Side-chain changes in a minibinder against toxin YoeB

The target is the bacterial toxin YoeB: MQISFTPEAWEDYLYWQKFDKKMLRRINELIKDAMHEPFSGKGKPEPLKFELQGYWSRRLDQEHRLVYKVLDDSLMIIAARFHYNRLNSKN

The starting design is an 88-residue minibinder: HPLTPDDIEDKKLIRQLKQLLKKMHRRAKARKAELERMIATGDGQGLSEETLRAMLRKTRRDLAQVREMMREYRRNHRKTKREEAAAQ

Predicted starting complex, target first:
């Protein structure tokens, strides 16, 4: 299985490399796991709904998600700095 | 049927993805145009024409891929709106 980063996902990766190496290690762990088994494993892999149908997410932490799409035999990393708003962060 | 808390969170991610796809599209178009200009004018900033053409092929693939993702988004949006209307 091949891996590709969108330019925006690569910018996210470099952001974490500069500012949070623990997050970078988490991203690497989840990418490696997703390349082996895209639809199960670490980080609570979930298929996204509605307009995001066809995309998958895994949790980086409470705030951020790794968003990716499986295309034929490639894993496309869409974003690694997507903000996840928890329910209890509203009001 | 009201949205669940998980549905509300997915809707927030959807807005972020929509903005990301727009940004990706703008960037890929701009890079394509810049590479085409560099080849046409011979101003490759030290890169060979062979290298510039390889970069342009990749950029064209990236642009096509983003456009497909945007079409998929629009199809899913229409499907979602139909389903929401039927639930009313």
């Amino acid at each position: 299985m091949q891996i590709s980063f969108t330019p925006e996902a690569w910018e996210d990766y470099l952001y974490w490399q500069k500012f949070d190496k623990k997050m970078l290690r988490r991203i690497n762990e989840l990418i490696k796991d997703a390349m082996h088994e895209p639809f199960s494993g670490k980080g609570k892999p979930e298929p996204l709904k509605f307009e995001l149908q066809g995309y998958w997410s895994r949790r980086l932490d409470q705030e951020h998600r790794l968003v990716y799409k499986v295309l034929d035999d490639s894993l496309m990393i869409i974003a690694a700095r997507f903000h996840y708003n928890r329910l209890n962060s509203k009001n | 049927h009201p949205l669940t808390p998980d549905d509300i969170e997915d809707k927030k991610l959807i807005r972020q993805l929509k903005q990301l796809l727009k940004k990706m599209h703008r960037r890929a178009k701009a890079r394509k145009a810049e590479l085409e200009r560099m080849i046409a004018t011979g101003d490759g900033q030290g890169l060979s024409e062979e290298t510039l053409r390889a970069m342009l092929r990749k950029t064209r693939r990236d642009l096509a891929q983003v456009r497909e993702m945007m079409r998929e988004y629009r199809r899913n949006h229409r499907k979602t709106k139909r389903e929401e209307a039927a639930a009313q």

The binder lays two helices across YoeB. Helix 1 runs from the target loop carrying K49, F50, E51 and L52, past target F82, to a target helix bearing E8 and E11. Helix 2 meets the same loop and the target's strand residues Y55, K69 and M76. All structures and outcomes here are computed predictions, with no binding measurements behind them. Each mutant is made from, and compared with, the best design so far, and substituted positions always belong to the binder.

The first mutant changes E to D at position 9 and R to E at position 27, both in helix 1. E9 rests against target Y84, while R27 forms salt bridges with target E8 and E11. Predicted affinity is lower, so the starting design stays. No reliable bound arrangement emerges. A glutamate facing two acidic residues would plausibly be repelled, though the shorter acid at position 9 may also matter.

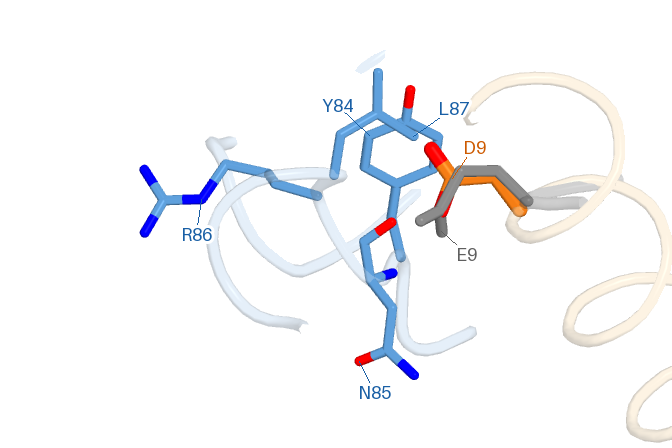
E to D at position 9, overlaid on the earlier pose near target Y84, with the old side chain gray, the new one orange and target residues blue. Here and below, any dashes link polar atoms that lie close in one sampled model; the discussion ignores those that don't recur across predictions.

Next come L to Y at position 13 in helix 1 and E to S at position 72 in helix 2. L13 touches target R65 and F82, and E72 pairs with target K69. The prediction is about level, and neither is kept. Y13 adds a hydrogen bond to the backbone of target R65 and touches V67, while S72 loses the salt bridge. The binder also shifts, forming salt bridges to target R59 and R65 that may offset that loss.

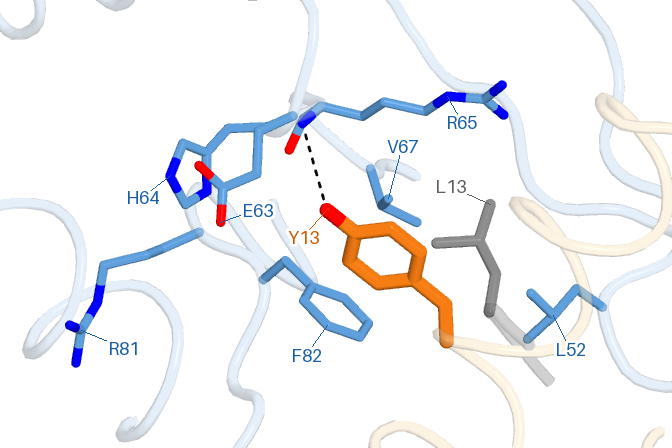
L to Y at position 13, with target R65, V67 and F82.

A single substitution in helix 1 changes Q to Y at position 16, where glutamine lies against target F82 and hydrogen-bonds to the backbone of H83. The modelled interaction gets much stronger, and Y16 is carried forward. Tyrosine hydrogen-bonds to the backbone of target R81 and contacts F82, H83, Y84 and L87, while binder Q19 and L20 also reach target L87. A broad ring with a polar tip probably suits this mix of nonpolar side chains and accessible backbone.

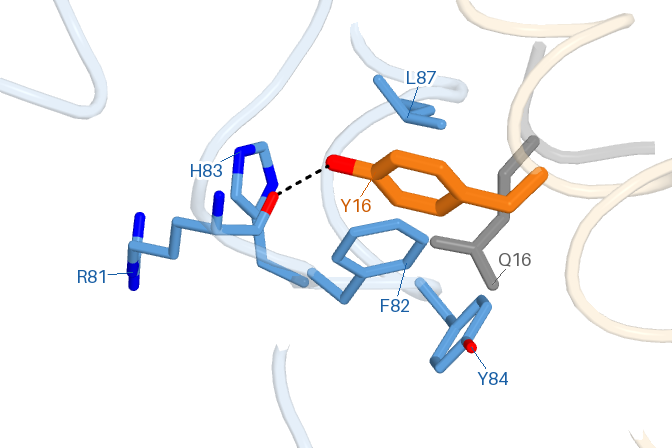
Q to Y at position 16, with target R81, F82, H83, Y84 and L87.

In helix 2, T to V at position 80 replaces a residue now touching target F50 and E51. Predicted affinity hardly moves, and threonine stays. The similarly shaped valine meets the same residues, suggesting that the hydroxyl contributes little.

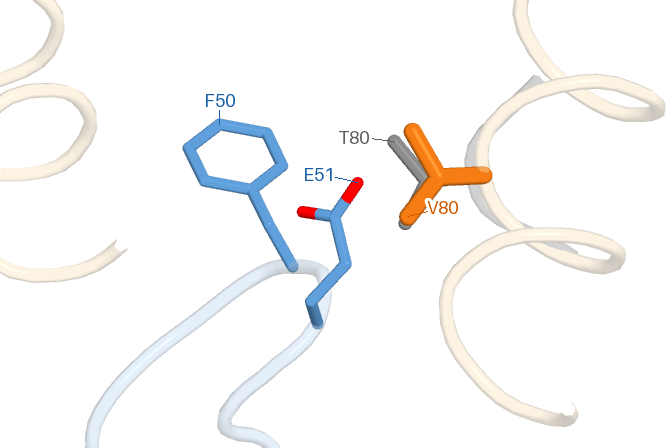
T to V at position 80, beside target F50 and E51.

L to F at position 17 enlarges a helix 1 residue that contacts target L52 and V67. The mutant comes out roughly even in the prediction and is set aside. Phenylalanine keeps target L52 and exchanges V67 for Y55 and I78, apparently trading one adequate hydrophobic fit for another.

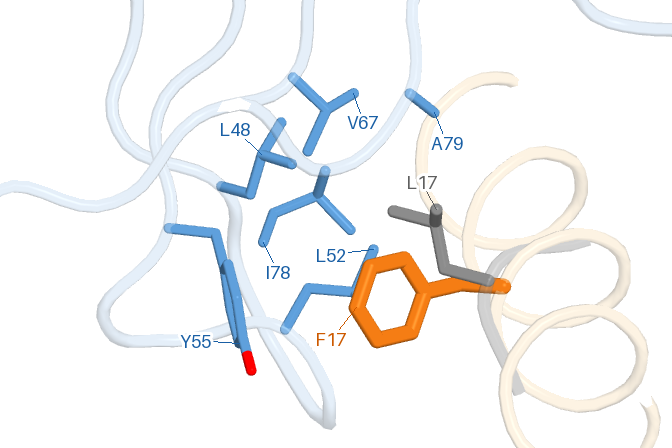
L to F at position 17, among target L52, Y55, V67 and I78.

Another mutant pairs D to Q at position 10 in helix 1 with K to R at position 79 in helix 2. D10 leans on target F50, and K79 only grazes target Q53. This is a better predicted binder, and both are kept. Q10 hydrogen-bonds to the backbone of target P47 and K49 and lies along L48, K49 and F50. R79 hydrogen-bonds to target Q53 and the backbone of F50. Together they probably hold the loop from both helices, but their shares cannot be separated.

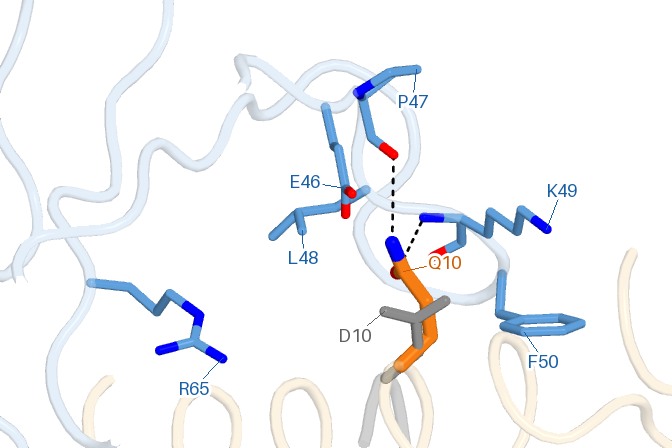
D to Q at position 10, with target P47, L48, K49 and F50.

P to V at position 2, in the opening loop, and I to L at position 39, in helix 1, alter residues with no lasting target contact. The modelled interaction is essentially unchanged, and neither is adopted. The replacements do not engage YoeB either, which is the likely explanation.

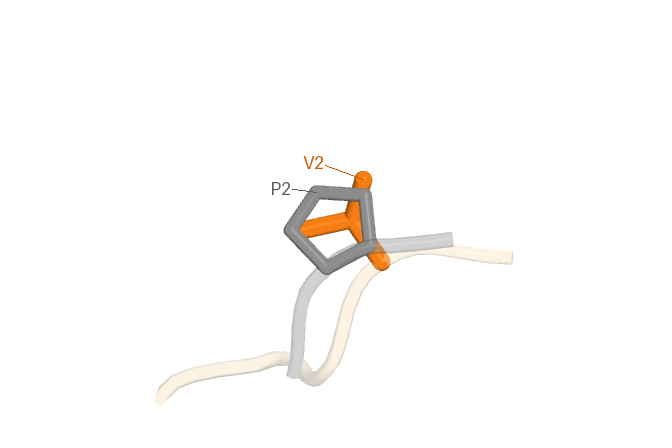
P to V at position 2, with no target residue near enough to draw.

K to Y at position 11 in helix 1 comes with Q to I at position 65 in helix 2. The old residues touch target F50 and M76, respectively. Predicted affinity is similar, so both old residues stay. Each replacement keeps the same partner, and the added nonpolar surface seems to bring no net benefit.

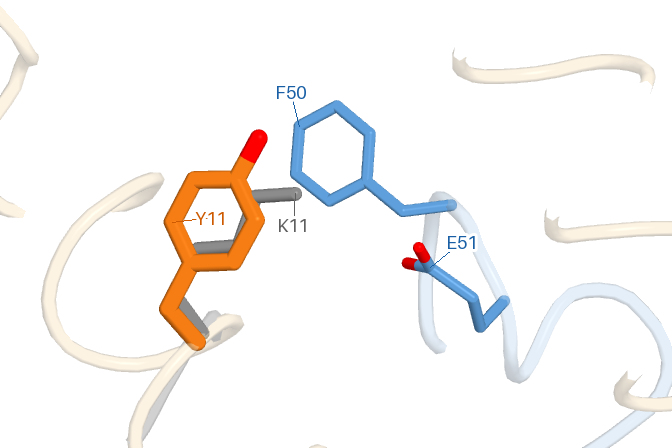
K to Y at position 11, near target F50 and E51.

Within helix 1, I to V at position 14 is combined with K to L at position 23. I14 sits against target F50 and L52, whereas K23 has no consistent partner. The mutant comes out ahead in the prediction and becomes the best design so far. V14 contacts target E51 and L52, and L23 meets target R86. Removing a positive charge near that arginine may help, as may valine's fit against the loop, but neither is tested alone.

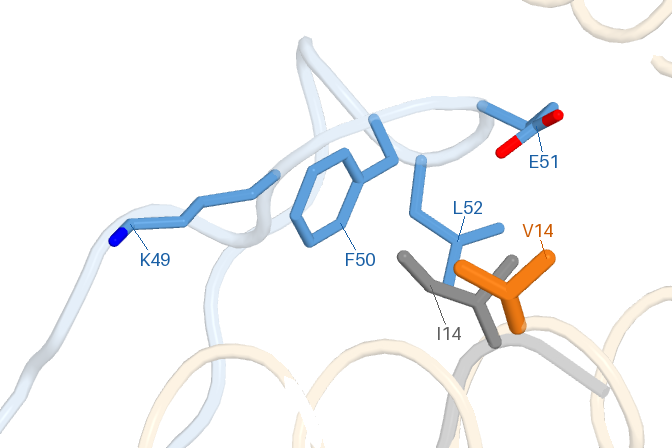
I to V at position 14, with target F50, E51 and L52.

The next mutant has E to Q at position 9 and V to A at position 14. E9 now forms salt bridges with target R59 and R65, and V14 touches target E51 and L52. The modelled interaction gets weaker, and both are dropped. Neutral Q9 merely brushes target R65, and A14 retains only target L52. Lost charge pairing, reduced packing or both could be responsible.

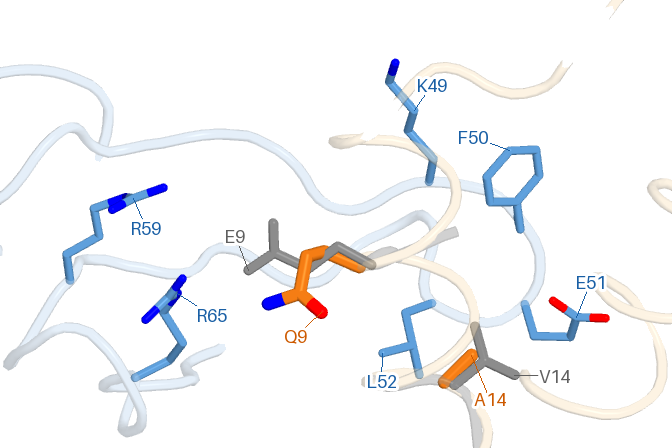
V to A at position 14 and E to Q at position 9, with target E51, L52, R59 and R65.

Y to W at position 16 is tried with M to R at position 24, also in helix 1. Y16 hydrogen-bonds to the backbone of target R81 and H83 while contacting F82, Y84 and L87; M24 covers target T6 and E8. The result is a poorer predicted binder and is not kept. Tryptophan preserves the packing and adds target A79, but loses the hydrogen bonds. R24 touches target T6, P7 and E8 without a salt bridge. The missing hydroxyl is a plausible cause, although an unpaired charge could also cost something.

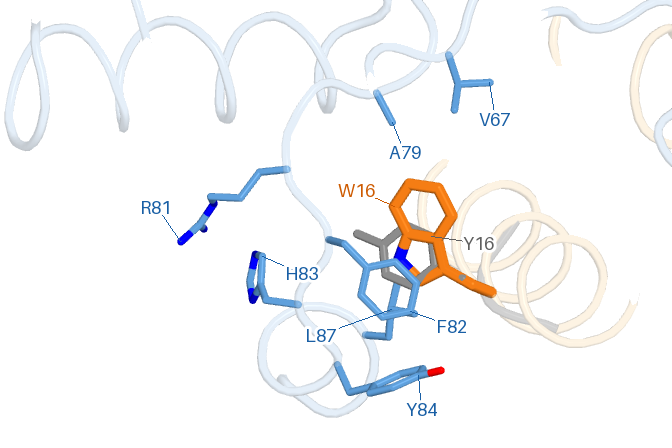
Y to W at position 16, with target A79, R81, F82, H83, Y84 and L87.

Q to E at position 45 alters a loop residue that does not engage the target, and the accompanying Y to F at position 73 alters a helix 2 residue resting on target E51. The prediction shows little difference, and neither is retained. E45 remains unengaged, while F73 touches target E51 and L52, so this ring appears not to need its hydroxyl.

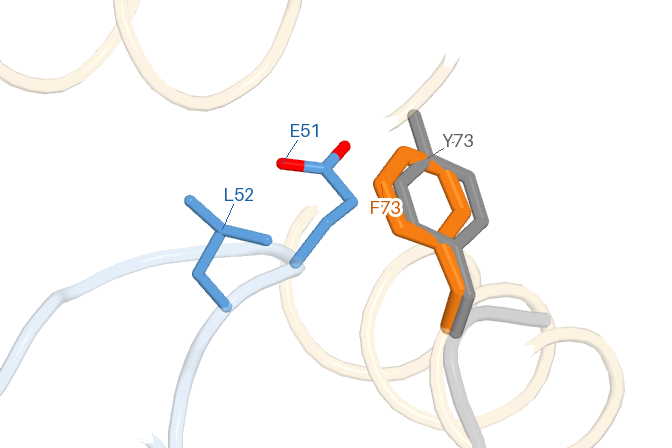
Y to F at position 73, beside target E51 and L52.

M to V at position 24, on its own, shortens the side chain spanning target T6 and E8. Predicted affinity is lower, so methionine stays. Valine reaches only target E8, and binder L23 loses touch with target R86. A short, branched residue probably cannot cover this patch, and valine is also less favorable in a helix.

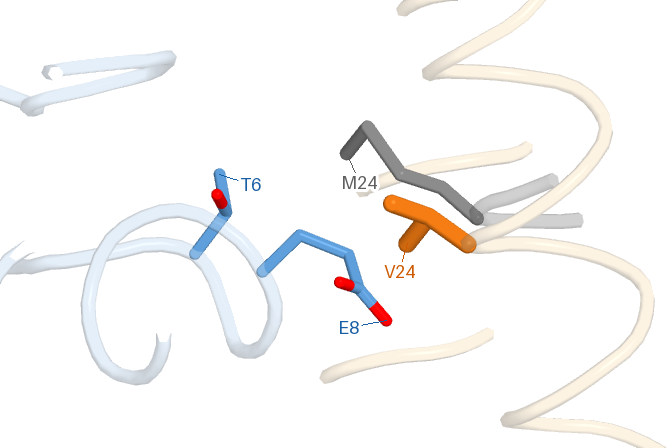
M to V at position 24, with target T6 and E8.

L to Y at position 13 returns, now with E to I at position 72. L13 still contacts target R65 and F82, and E72 pairs with target K69. This mutant comes out behind in the prediction and is discarded. Y13 keeps leucine's partners and hydrogen-bonds to target R65, but I72 makes no stable contact. The lost salt bridge may be the cost. Serine was tolerated there earlier, but in a different background and with a shifted pose that may have compensated.

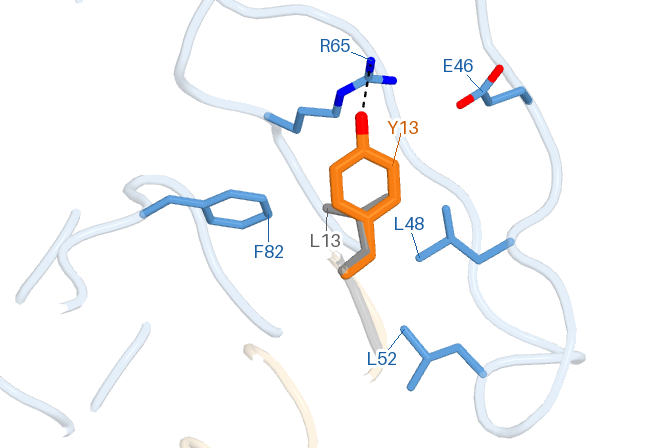
L to Y at position 13, near target R65 and F82.

Neighbors in helix 2 change together: N to Q at position 76 and H to V at position 77. Both old residues lie against target E51; N76 hydrogen-bonds to the backbone of target E51 and Q53, and H77 bonds to E51. The modelled interaction weakens, and the originals remain. Both replacements still touch target E51, but those hydrogen bonds disappear. The loop seems to need polar groups placed at a particular reach.

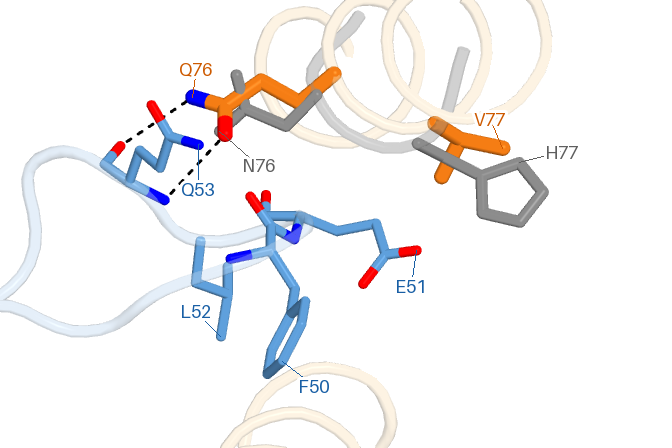
N to Q at position 76 and H to V at position 77, with target E51 and Q53.

Y to L at position 16 is paired with H to K at position 77. Y16 bonds to the target backbone on either side of F82, and H77 to target E51. Predicted affinity falls, and neither is kept. L16 touches target F82 and L87 but loses Y84 and the backbone bonds. K77 meets target E51 without a hydrogen bond or salt bridge, despite its opposite charge. Either substitution could explain the decline.

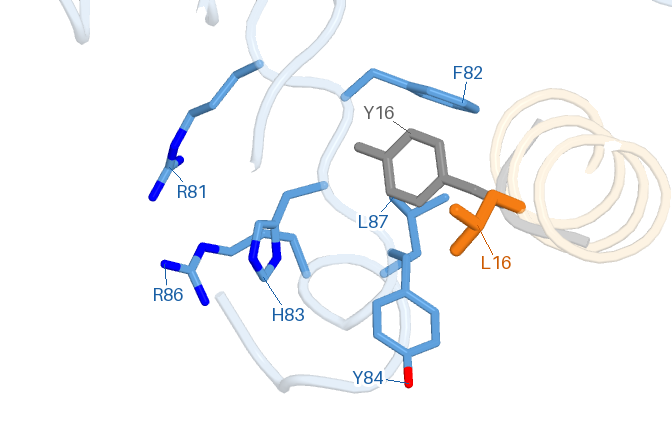
Y to L at position 16, with target R81, F82, H83, Y84 and L87.

L to M at position 20 in helix 1 joins Y to R at position 73. L20 contacts target E8 and L87, and Y73 rests on target E51. The mutant is a poorer predicted binder and is set aside. Both replacements keep the same partners, so their contacts do not explain the result. Changes elsewhere, including a lost hydrogen bond from binder Q10 to target E46, may contribute.

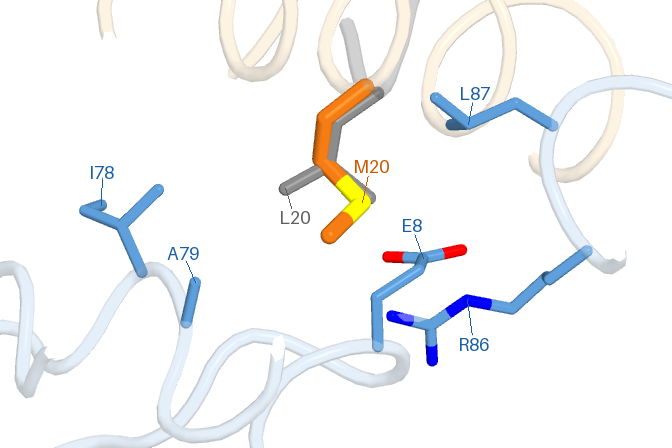
L to M at position 20, near target E8 and L87.

The best design overall carries Q10, V14, Y16, L23 and R79, and its predicted affinity is far higher than that of the start: HPLTPDDIEQKKLVRYLKQLLKLMHRRAKARKAELERMIATGDGQGLSEETLRAMLRKTRRDLAQVREMMREYRRNHRRTKREEAAAQ

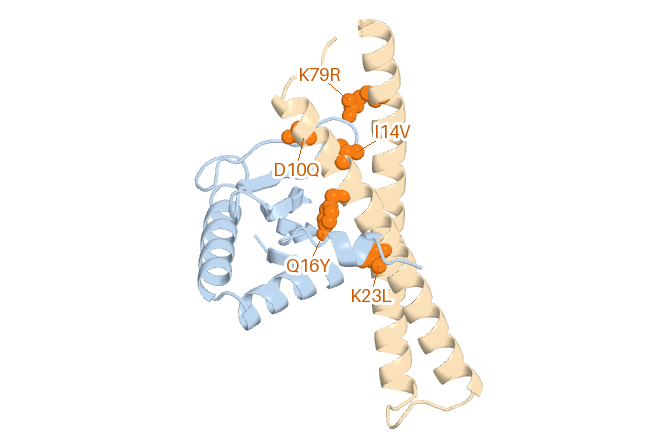
The final complex, with the target pale blue, the binder pale orange and side chains that differ from the start as orange spheres.

Against YoeB, the predictions most clearly favor tyrosine at binder position 16, where it combines packing with backbone hydrogen bonds around target F82. Along the target loop from E46 to Q53, they favor hydrogen-bonding binder residues Q10, N76, H77 and R79, with a modest hydrophobic residue at position 14. Binder leucines 13, 17, 20 and 23 and the long M24 supply nonpolar packing. The favored charges are complementary: binder E9 faces target R59 and R65, binder R27 faces target E8 and E11, and binder E72 faces target K69. Most of these preferences rest on paired substitutions, making them less certain than those at positions 16 and 24. The predictions argue against reversing or removing those charges, shortening position 24 to valine, or replacing a hydrogen-bonding side chain with one that only touches the same surface.